Mutating an antibody Fv against the ribosome-associated translation inhibitor RaiA

A methionine on a target helix, surrounded by side chains from both antibody chains, was the most distinctive residue of this site. The target was RaiA from a Candidatus Woesearchaeota archaeon, possibly just one domain of it. Every structure and binding outcome here was a computed prediction, with no affinity measurement behind it.

Target sequence: MAKEIPDQEIIQFIGLKELEPMEQETVQRLTTENYTKIKRDLKNITSLKVHVKTYKKEGEQKKFSLHVQAIYPGGTIESNRSHDFELPRAIHKAFNDIKEQIHHKLHTDTNREKAYE

Starting Fv: VH: EVQLVESGPALVKPTQTLTLTCSFSGFSFSILVINVSWIRQPPGKALEWLALIISLINKDYITYSSSLKTRLTISKDTSKSQVVLTMTNMDPVDTATYYCARRSHPDPSGYYTLDLWGRGTLVTVSS VL: QPVLTQPPSASGTPGQRVTISCSGSSSNTGVNFDSWYQQVPGTAPKLLIYGDGERASGVPDRFSGSKSATSASLAISGLQSEDEADYYCAAFLKKRGYITVFGGGTKLTVL

Computed backbone of the complex, before any changes:
Amino acid sequence: MAKEIPDQEIIQFIGLKELEPMEQETVQRLTTENYTKIKRDLKNITSLKVHVKTYKKEGEQKKFSLHVQAIYPGGTIESNRSHDFELPRAIHKAFNDIKEQIHHKLHTDTNREKAYE
Amino acid sequence: EVQLVESGPALVKPTQTLTLTCSFSGFSFSILVINVSWIRQPPGKALEWLALIISLINKDYITYSSSLKTRLTISKDTSKSQVVLTMTNMDPVDTATYYCARRSHPDPSGYYTLDLWGRGTLVTVSS
Amino acid sequence: QPVLTQPPSASGTPGQRVTISCSGSSSNTGVNFDSWYQQVPGTAPKLLIYGDGERASGVPDRFSGSKSATSASLAISGLQSEDEADYYCAAFLKKRGYITVFGGGTKLTVL
């Protein structure tokens, strides 16, 4: 534990300025909640980048796309196919994808639950 | 478990400024996710929403009740896990129980509601 | 400044079904009925129903809610004495700075 990075420096947001205030809060809150769970499973995470893209074609409702990247000593885990017209659903899809990939990776490495200790 | 506790004076004289504090305890995530409203309720009367603060990375978002906005100021102290409401020029009609409440989303569909309330603090405005 | 109108009172006997209405004073203004709160006398309000009729944690399934663009309804089936309380509807006004508007409240008496 020679280098502990503060949680606020690990989490990075891209694309928030184009969102309404409540949408920005939604991204921040759901990211923080999911980060807590990810940190428990993926010790020594060094980066969690959340990129929100907003798409609106003429005559269509606004759509959200979430790209999430988690970096840790064992590699990089990404979710880049999550989208929805409802921002919270897009966020949950992205983080569920991340958590499923973590679970698969830890299941493959059956002794990994204590790997960072 | 998360708890909200209001604190402030029980008695205020007319024309004085009321300062109320909402303190958070028991939460496990960052104080960056403050999303708090103040609500009051005069004895025997309906709930009245007063103000909102949402903690955002660059700049907090703040909104006040339109009828009371000239008398209200809401702020946060993230180091103390507190939200503060100030209301100027108090009058006997402002006698009420004052609540703070957290706005949160209970499911993936993204509905935001006041899902956690403090127990309230009664403020009486009298000579 | 939308007004949410509720009947000031409602009553029923144990086992009955009671419905409490909530209507907006103005259509087409972005009113979004989003929640119902129960307030037992002397206590803080508690979230009861939210969204499209979802129950908050710990709320019995005899409580249900529905809504349209201009109104919302709370129904309590199998009425019990502990349901005696004040009930408030609320709307969330996204286009008005995320303000919350409460209805006037309905005092439910269990006879």

Numbering ran sequentially along each chain. HC and LC mark the antibody's heavy and light chains, and residues without either label belong to the target. In the starting model, that methionine, Met22, lay against HC Ile54, HC Tyr112, LC Phe92 and LC Tyr98. Nearby, Glu25 accepted hydrogen bonds from HC Asn35 and HC Tyr112. Each mutant was built from and compared with the best design so far, called the template.

1. When HC N35I+Y112F was introduced into the starting Fv, predicted binding improved. HC Ile35 in CDR-H1 gave up the asparagine's hydrogen bond to Glu25 but lay against both Glu25 and Met22. HC Phe112 in CDR-H3 stayed on Met22, losing its hold on Glu25 and Thr26. Extra nonpolar cover for the methionine may have outweighed the lost hydrogen bonds. This mutant became the template.

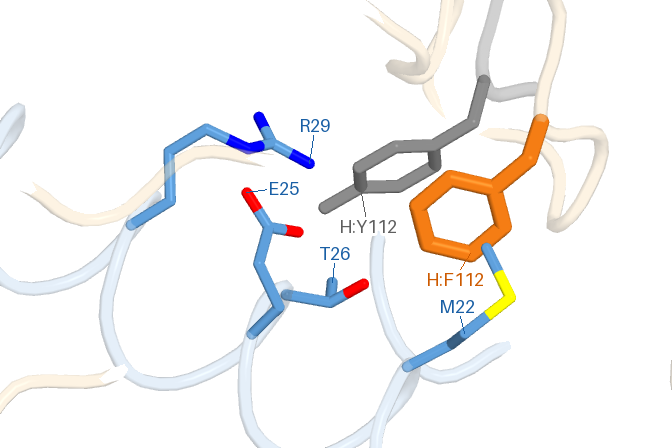
HC Y112F near Met22, Glu25, Thr26 and Arg29, with the old side chain gray, the new one orange and target residues blue. These views use one predicted model apiece and draw its polar contacts as dashes; some don't hold up in repeat predictions, and the text doesn't count them.

2. Under HC I31V+Y61G+S104I, the modelled interface became weaker. HC Val31 lost the isoleucine's contact with Gln8, and HC Ile104 found no stable partner. Glycine at HC 61, in CDR-H2, only grazed Pro21, where the tyrosine had rested. The pose shifted and LC Lys94 gained a salt bridge to Glu86, apparently too little to repay the lost packing.

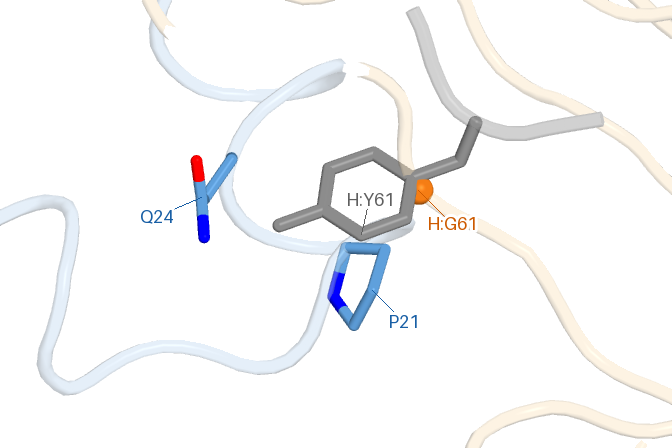
HC Y61G beside Pro21 and Gln24.

3. The HC I31D+I54V+Y61L mutant was predicted to bind far less tightly than the template. HC Ile54 in CDR-H2 had spanned Pro21, Met22 and Glu25, whereas the shorter valine reached only Glu25. HC Ile35 also lost Met22, and HC Asp31 left Gln8, although HC Leu61 still met Pro21. Thinner cover over the proline and methionine was a plausible cause.

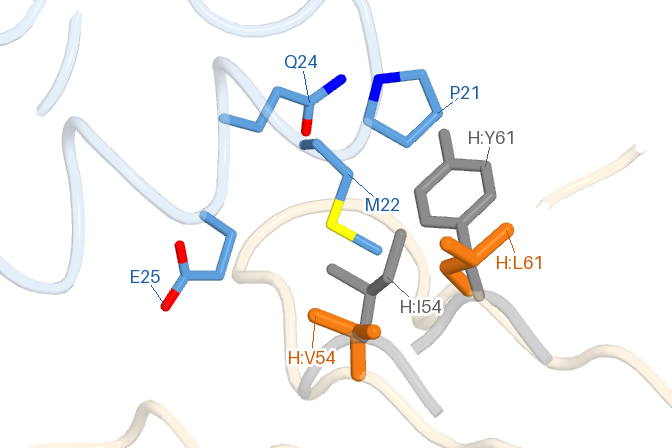
HC I54V+Y61L with Pro21, Met22, Gln24 and Glu25.

4. HC S55Y+Y61E probably impaired binding, according to the prediction. HC Ser55 had only brushed Glu25, and the tyrosine replacing it made no lasting contact. HC Glu61 still touched Pro21, so the contacts did little to explain the decline, though a carboxylate is generally a poorer partner for proline than an aromatic ring.

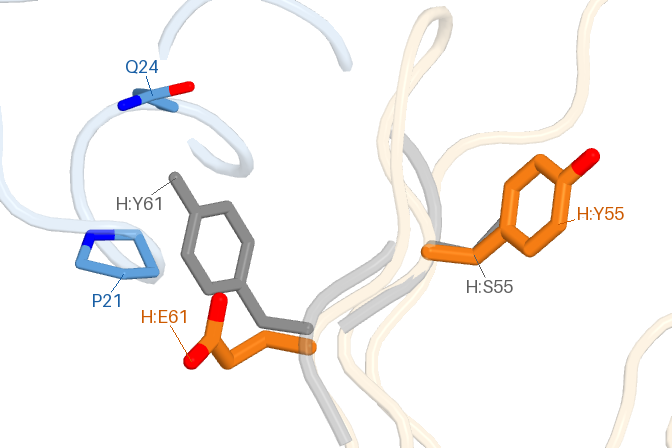
HC S55Y+Y61E with Pro21 and Gln24.

5. With HC K59Q+Y61R+F112L, the computed verdict was impairment. HC Gln59 lost a marginal contact with Gln24, while HC Arg61 and HC Leu112 kept Pro21 and Met22, respectively. However, HC Ile54 came away from Pro21 and Glu25, and HC Val33 from Arg29. Removing two aromatic rings may have loosened the surrounding fit.

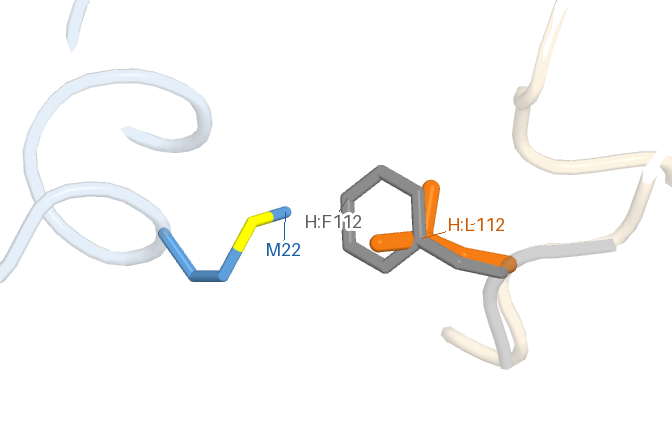
HC F112L at Met22, with the old binder laid onto the new pose.

6. When HC S55D+Y61S+P108V was introduced, predicted binding declined sharply. HC Val108 in CDR-H3 settled against His92, which the proline had only skimmed, and HC Ser61 remained on Pro21. HC Asp55 hardly reached Gln28, and HC Leu56 traded Gln28 for Pro21. These modest changes did not account for so large a drop, though the HC 61 ring was again missing.

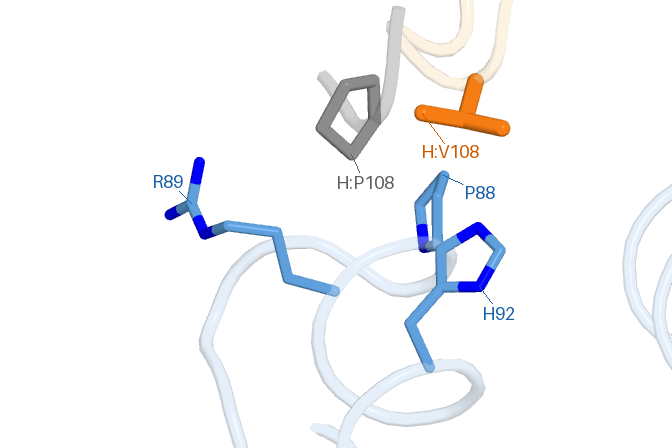
HC P108V with Pro88, Arg89 and His92.

7. Under HC S30T+I57G+H105W, the modelled interface became much weaker. HC Ile57 in CDR-H2 had lain against Phe13 and Gln28, with a backbone hydrogen bond to Gln28, and glycine kept none of this. HC Trp105 retained the histidine's contacts with Thr26 and Pro88 but not its hydrogen bond to Arg29. HC Thr30, like the serine, merely brushed Gln8. Losing the isoleucine anchor seemed the likeliest cause.

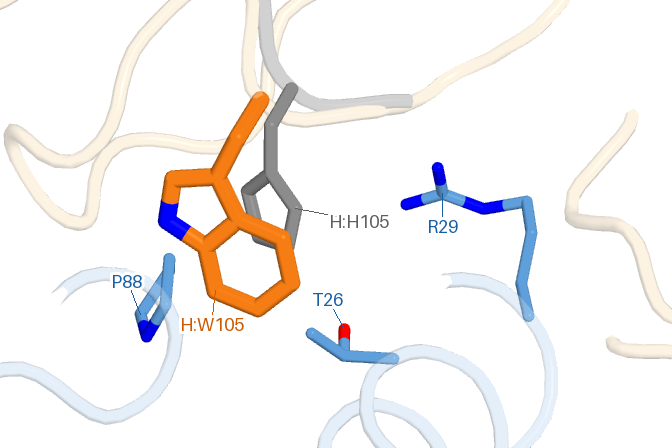
HC H105W with Thr26, Arg29 and Pro88.

8. The HC F29V+H105T+F112Y mutant was predicted to bind more tightly than the template. The restored hydroxyl of HC Tyr112 hydrogen-bonded to Thr26 while its ring stayed on Met22. HC Val29 came just within reach of Asp7, Thr32 and Thr36, and HC Ile31 gained Asp7. These gains may have offset the smaller HC Thr105, which gave up the histidine's contacts and only grazed Arg29. All three mutations were carried forward.

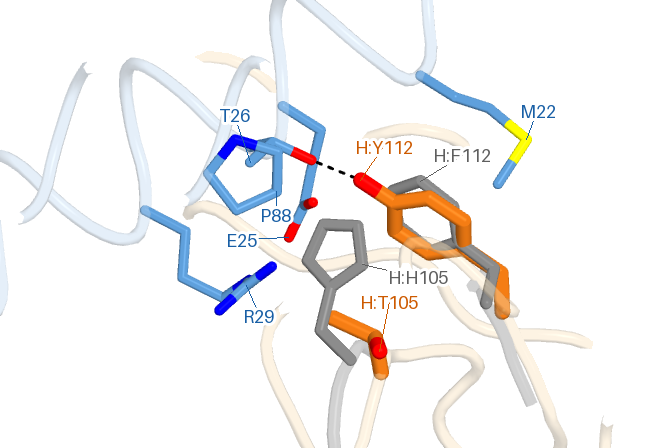
HC H105T+F112Y with Met22, Glu25, Thr26, Arg29 and Pro88.

9. HC S28T+Y61D with LC Y98R impaired predicted binding severely. LC Tyr98 in CDR-L3 had covered Pro21 and Met22, but arginine kept only Pro21, and LC Phe92 and LC Lys94 also lost Met22. HC Asp61 stayed on Pro21, and HC Thr28 dropped a faint contact with Thr36. Replacing two rings with charges probably suited this nonpolar patch poorly.

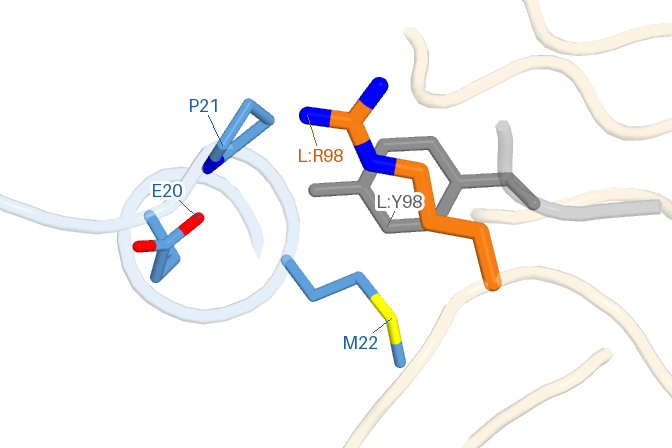
LC Y98R with Glu20, Pro21 and Met22.

10. For HC V33T+S104Y, the computed verdict was weaker binding. HC Val33 in CDR-H1 had fitted against Glu25, Gln28 and Arg29, while the similarly sized threonine only skimmed them. HC Tyr104 leaned on Arg29 and HC Tyr112 gained hydrogen bonds, without rescuing the mutant. This suggested that HC 33 needed a nonpolar surface against the carbon stems of those polar residues.

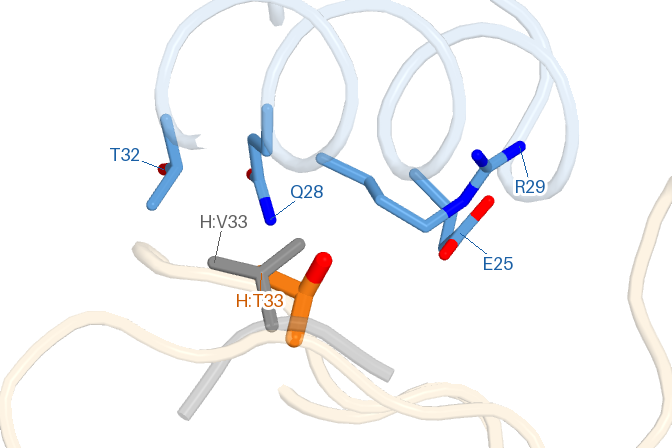
HC V33T with Glu25, Gln28, Arg29 and Thr32.

11. When HC S28P+P108L and LC I99V were introduced, predicted binding improved. HC Leu108 rested against Pro88 and His92, where proline had only brushed Pro88 and Arg89. Alongside it, HC Ser104 gained a hydrogen bond to Arg29 and HC Thr105 reached Pro88. Neither HC Pro28 nor LC Val99 held a steady contact, so the leucine's reach was the most plausible, though unisolated, source of the gain. This mutant became the template.

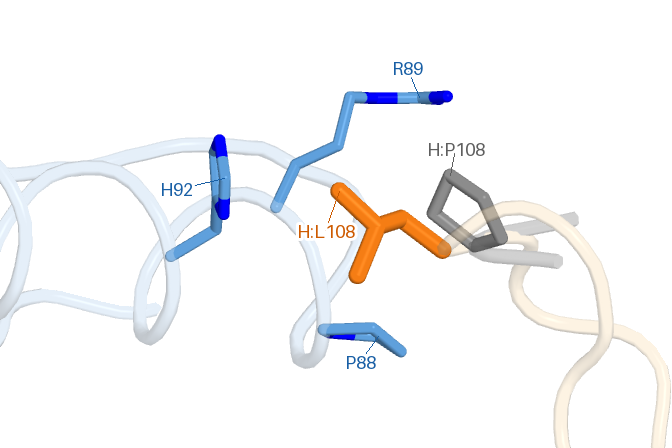
HC P108L with Pro88, Arg89 and His92.

12. Under HC I54V+L108V with LC Y98S, the modelled interface became weaker. All three side chains shrank. HC Val54 lost Met22, LC Ser98 left Pro21 and scarcely reached Met22, and HC Val108 exchanged Pro88 and His92 for Arg89. A new hydrogen bond from HC Tyr61 to Gln24 apparently could not replace that packing.

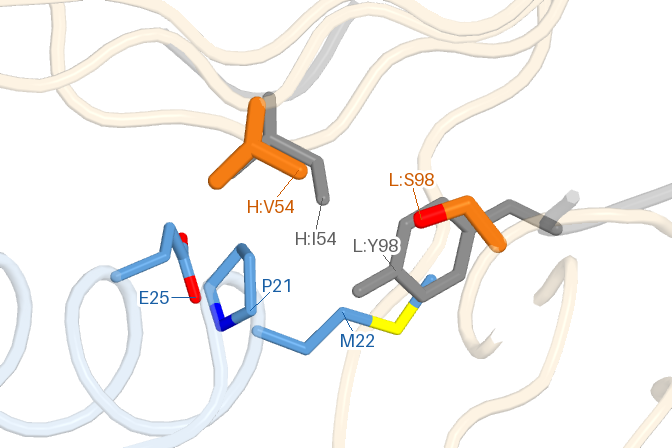
HC I54V and LC Y98S with Pro21, Met22 and Glu25.

13. The mutant carrying HC R103M+S104G and LC F92L was predicted to bind about as tightly as the template, which was retained. HC Met103 and LC Leu92 both preserved contact with Met22, suggesting that other sizeable nonpolar groups could serve there. HC Gly104 lost the serine's hydrogen bond to Arg29 at no evident net cost.

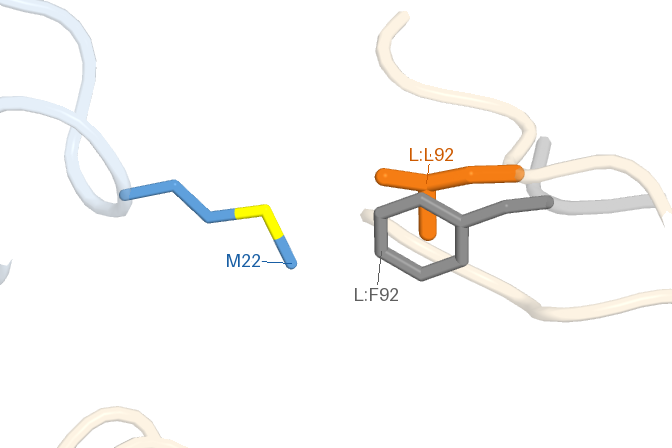
LC F92L beside Met22.

14. HC I35T+I57N probably impaired binding, by the same modelling. HC Asn57 added a hydrogen bond to Gln28 but lost Phe13. HC Thr35 kept Met22 and replaced packing against Glu25 with a backbone hydrogen bond, while HC Arg103 came off Met22. The new polar contacts seemed to be worth less than the isoleucines' hydrophobic ones.

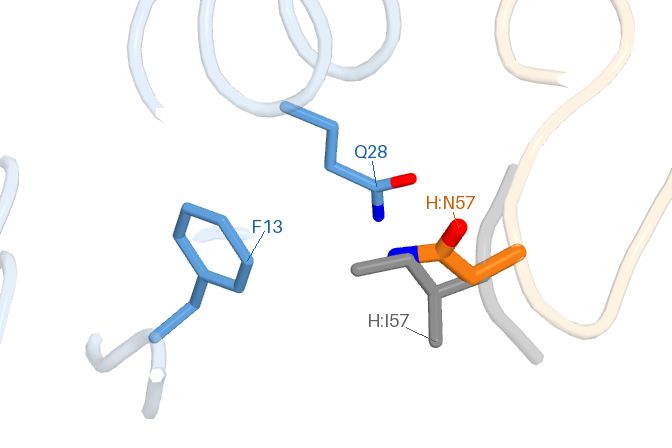
HC I57N with Phe13 and Gln28.

15. With HC V33H+L108D+Y112F, the computed verdict was impairment. HC Asp108 formed a salt bridge with Arg29 and a hydrogen bond to His92 in place of the leucine's packing. HC His33 kept Gln28 and reached Thr32 but lost Glu25 and Arg29. HC Phe112 could not hydrogen-bond to Thr26 or the Met22 backbone. The pose shifted, so blame was hard to assign.

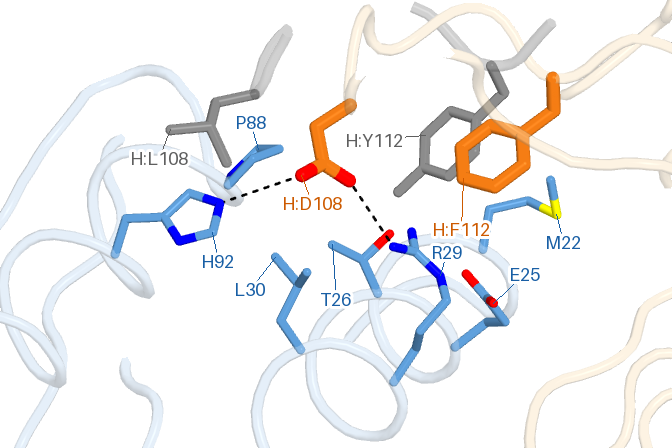
HC L108D+Y112F with Met22, Thr26, Arg29, Pro88 and His92.

16. When HC I35N+S104D+T105H was introduced, predicted binding declined. HC Asp104 made a salt bridge with Arg29, and HC His105 stayed on Pro88 while moving its hydrogen bond from Arg29 to Thr26. HC Asn35 regained its Glu25 hydrogen bond but lost Met22, and HC Leu56 slipped off Glu25 and Gln28. Together with the first mutant, this pointed toward isoleucine at HC 35.

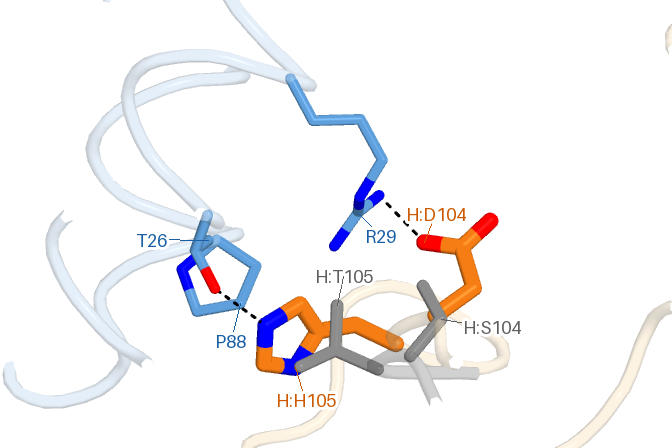
HC S104D+T105H with Thr26, Arg29 and Pro88.

17. Under HC V29L+L56E+L108F, the modelled interface became weaker. HC Leu29 made firmer contact with Asp7 and Thr32 and reached Tyr35, and HC Phe108 added Arg89 to Pro88 and His92. HC Glu56 hydrogen-bonded to Gln28 but lost the leucine's contact with Gln24, while HC Ile57 lost Phe13 and HC Arg103 lost Met22. A carboxylate next to Glu25 may have been unfavorable, or the larger side chains may have disturbed the fit.

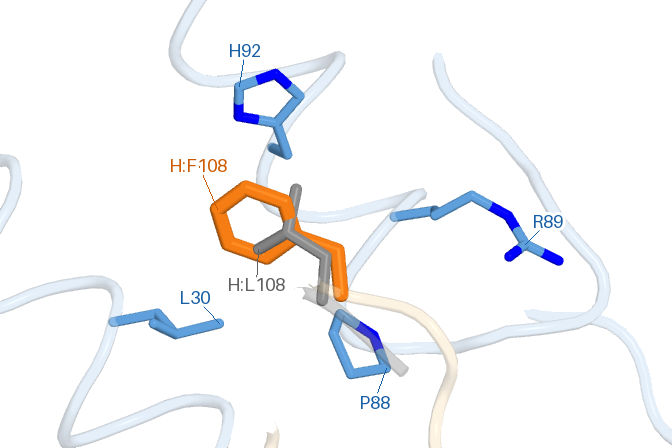
HC L108F with Leu30, Pro88, Arg89 and His92.

Mutant 11 was the best design overall. It differed from the start by HC S28P+F29V+N35I+H105T+P108L and LC I99V. Its predicted binding was far better than that of the starting Fv, and its interface was modelled with confidence.

Final Fv: VH: EVQLVESGPALVKPTQTLTLTCSFSGFPVSILVIIVSWIRQPPGKALEWLALIISLINKDYITYSSSLKTRLTISKDTSKSQVVLTMTNMDPVDTATYYCARRSTPDLSGYYTLDLWGRGTLVTVSS VL: QPVLTQPPSASGTPGQRVTISCSGSSSNTGVNFDSWYQQVPGTAPKLLIYGDGERASGVPDRFSGSKSATSASLAISGLQSEDEADYYCAAFLKKRGYVTVFGGGTKLTVL

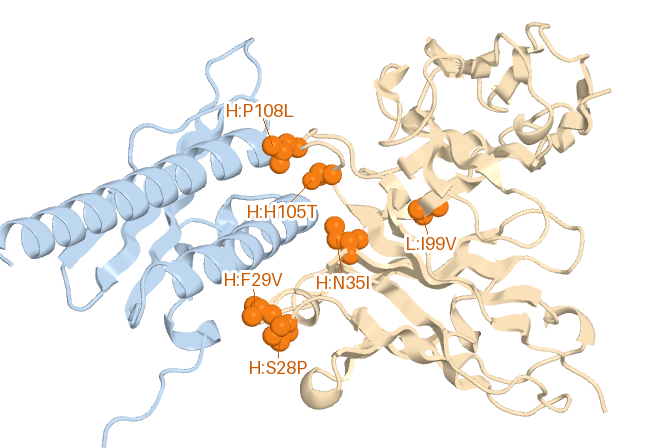
The whole final complex, with the target pale blue, the binder pale orange and side chains that differ from the start as orange spheres.

Because mutations always came in groups, the preferences at single positions remained inferences. Above all, the predictions favored nonpolar cover over Pro21 and Met22: isoleucine at HC 35 and HC 54, and tyrosine at HC 61 and LC 98. Every mutant that replaced HC Tyr61 fared worse. HC 112 suited an aromatic ring, with tyrosine adding hydrogen bonds to Thr26 and the Met22 backbone. HC 103 and LC 92 also met Met22 but appeared more tolerant.

Along the helix, the predictions favored aliphatic side chains against Gln24, Glu25, Gln28 and Arg29, supplied by HC Val33 and HC Leu56, with HC Ile57 bridging Gln28 and Phe13. At the CDR-H3 edge, they favored leucine at HC 108 against Pro88 and His92, with small hydroxyl residues at HC 104 and HC 105 near Arg29, although the serine seemed dispensable. They argued against shrinking the side chains around Met22, removing the rings beside Pro21, and trading close nonpolar packing for new hydrogen bonds or salt bridges.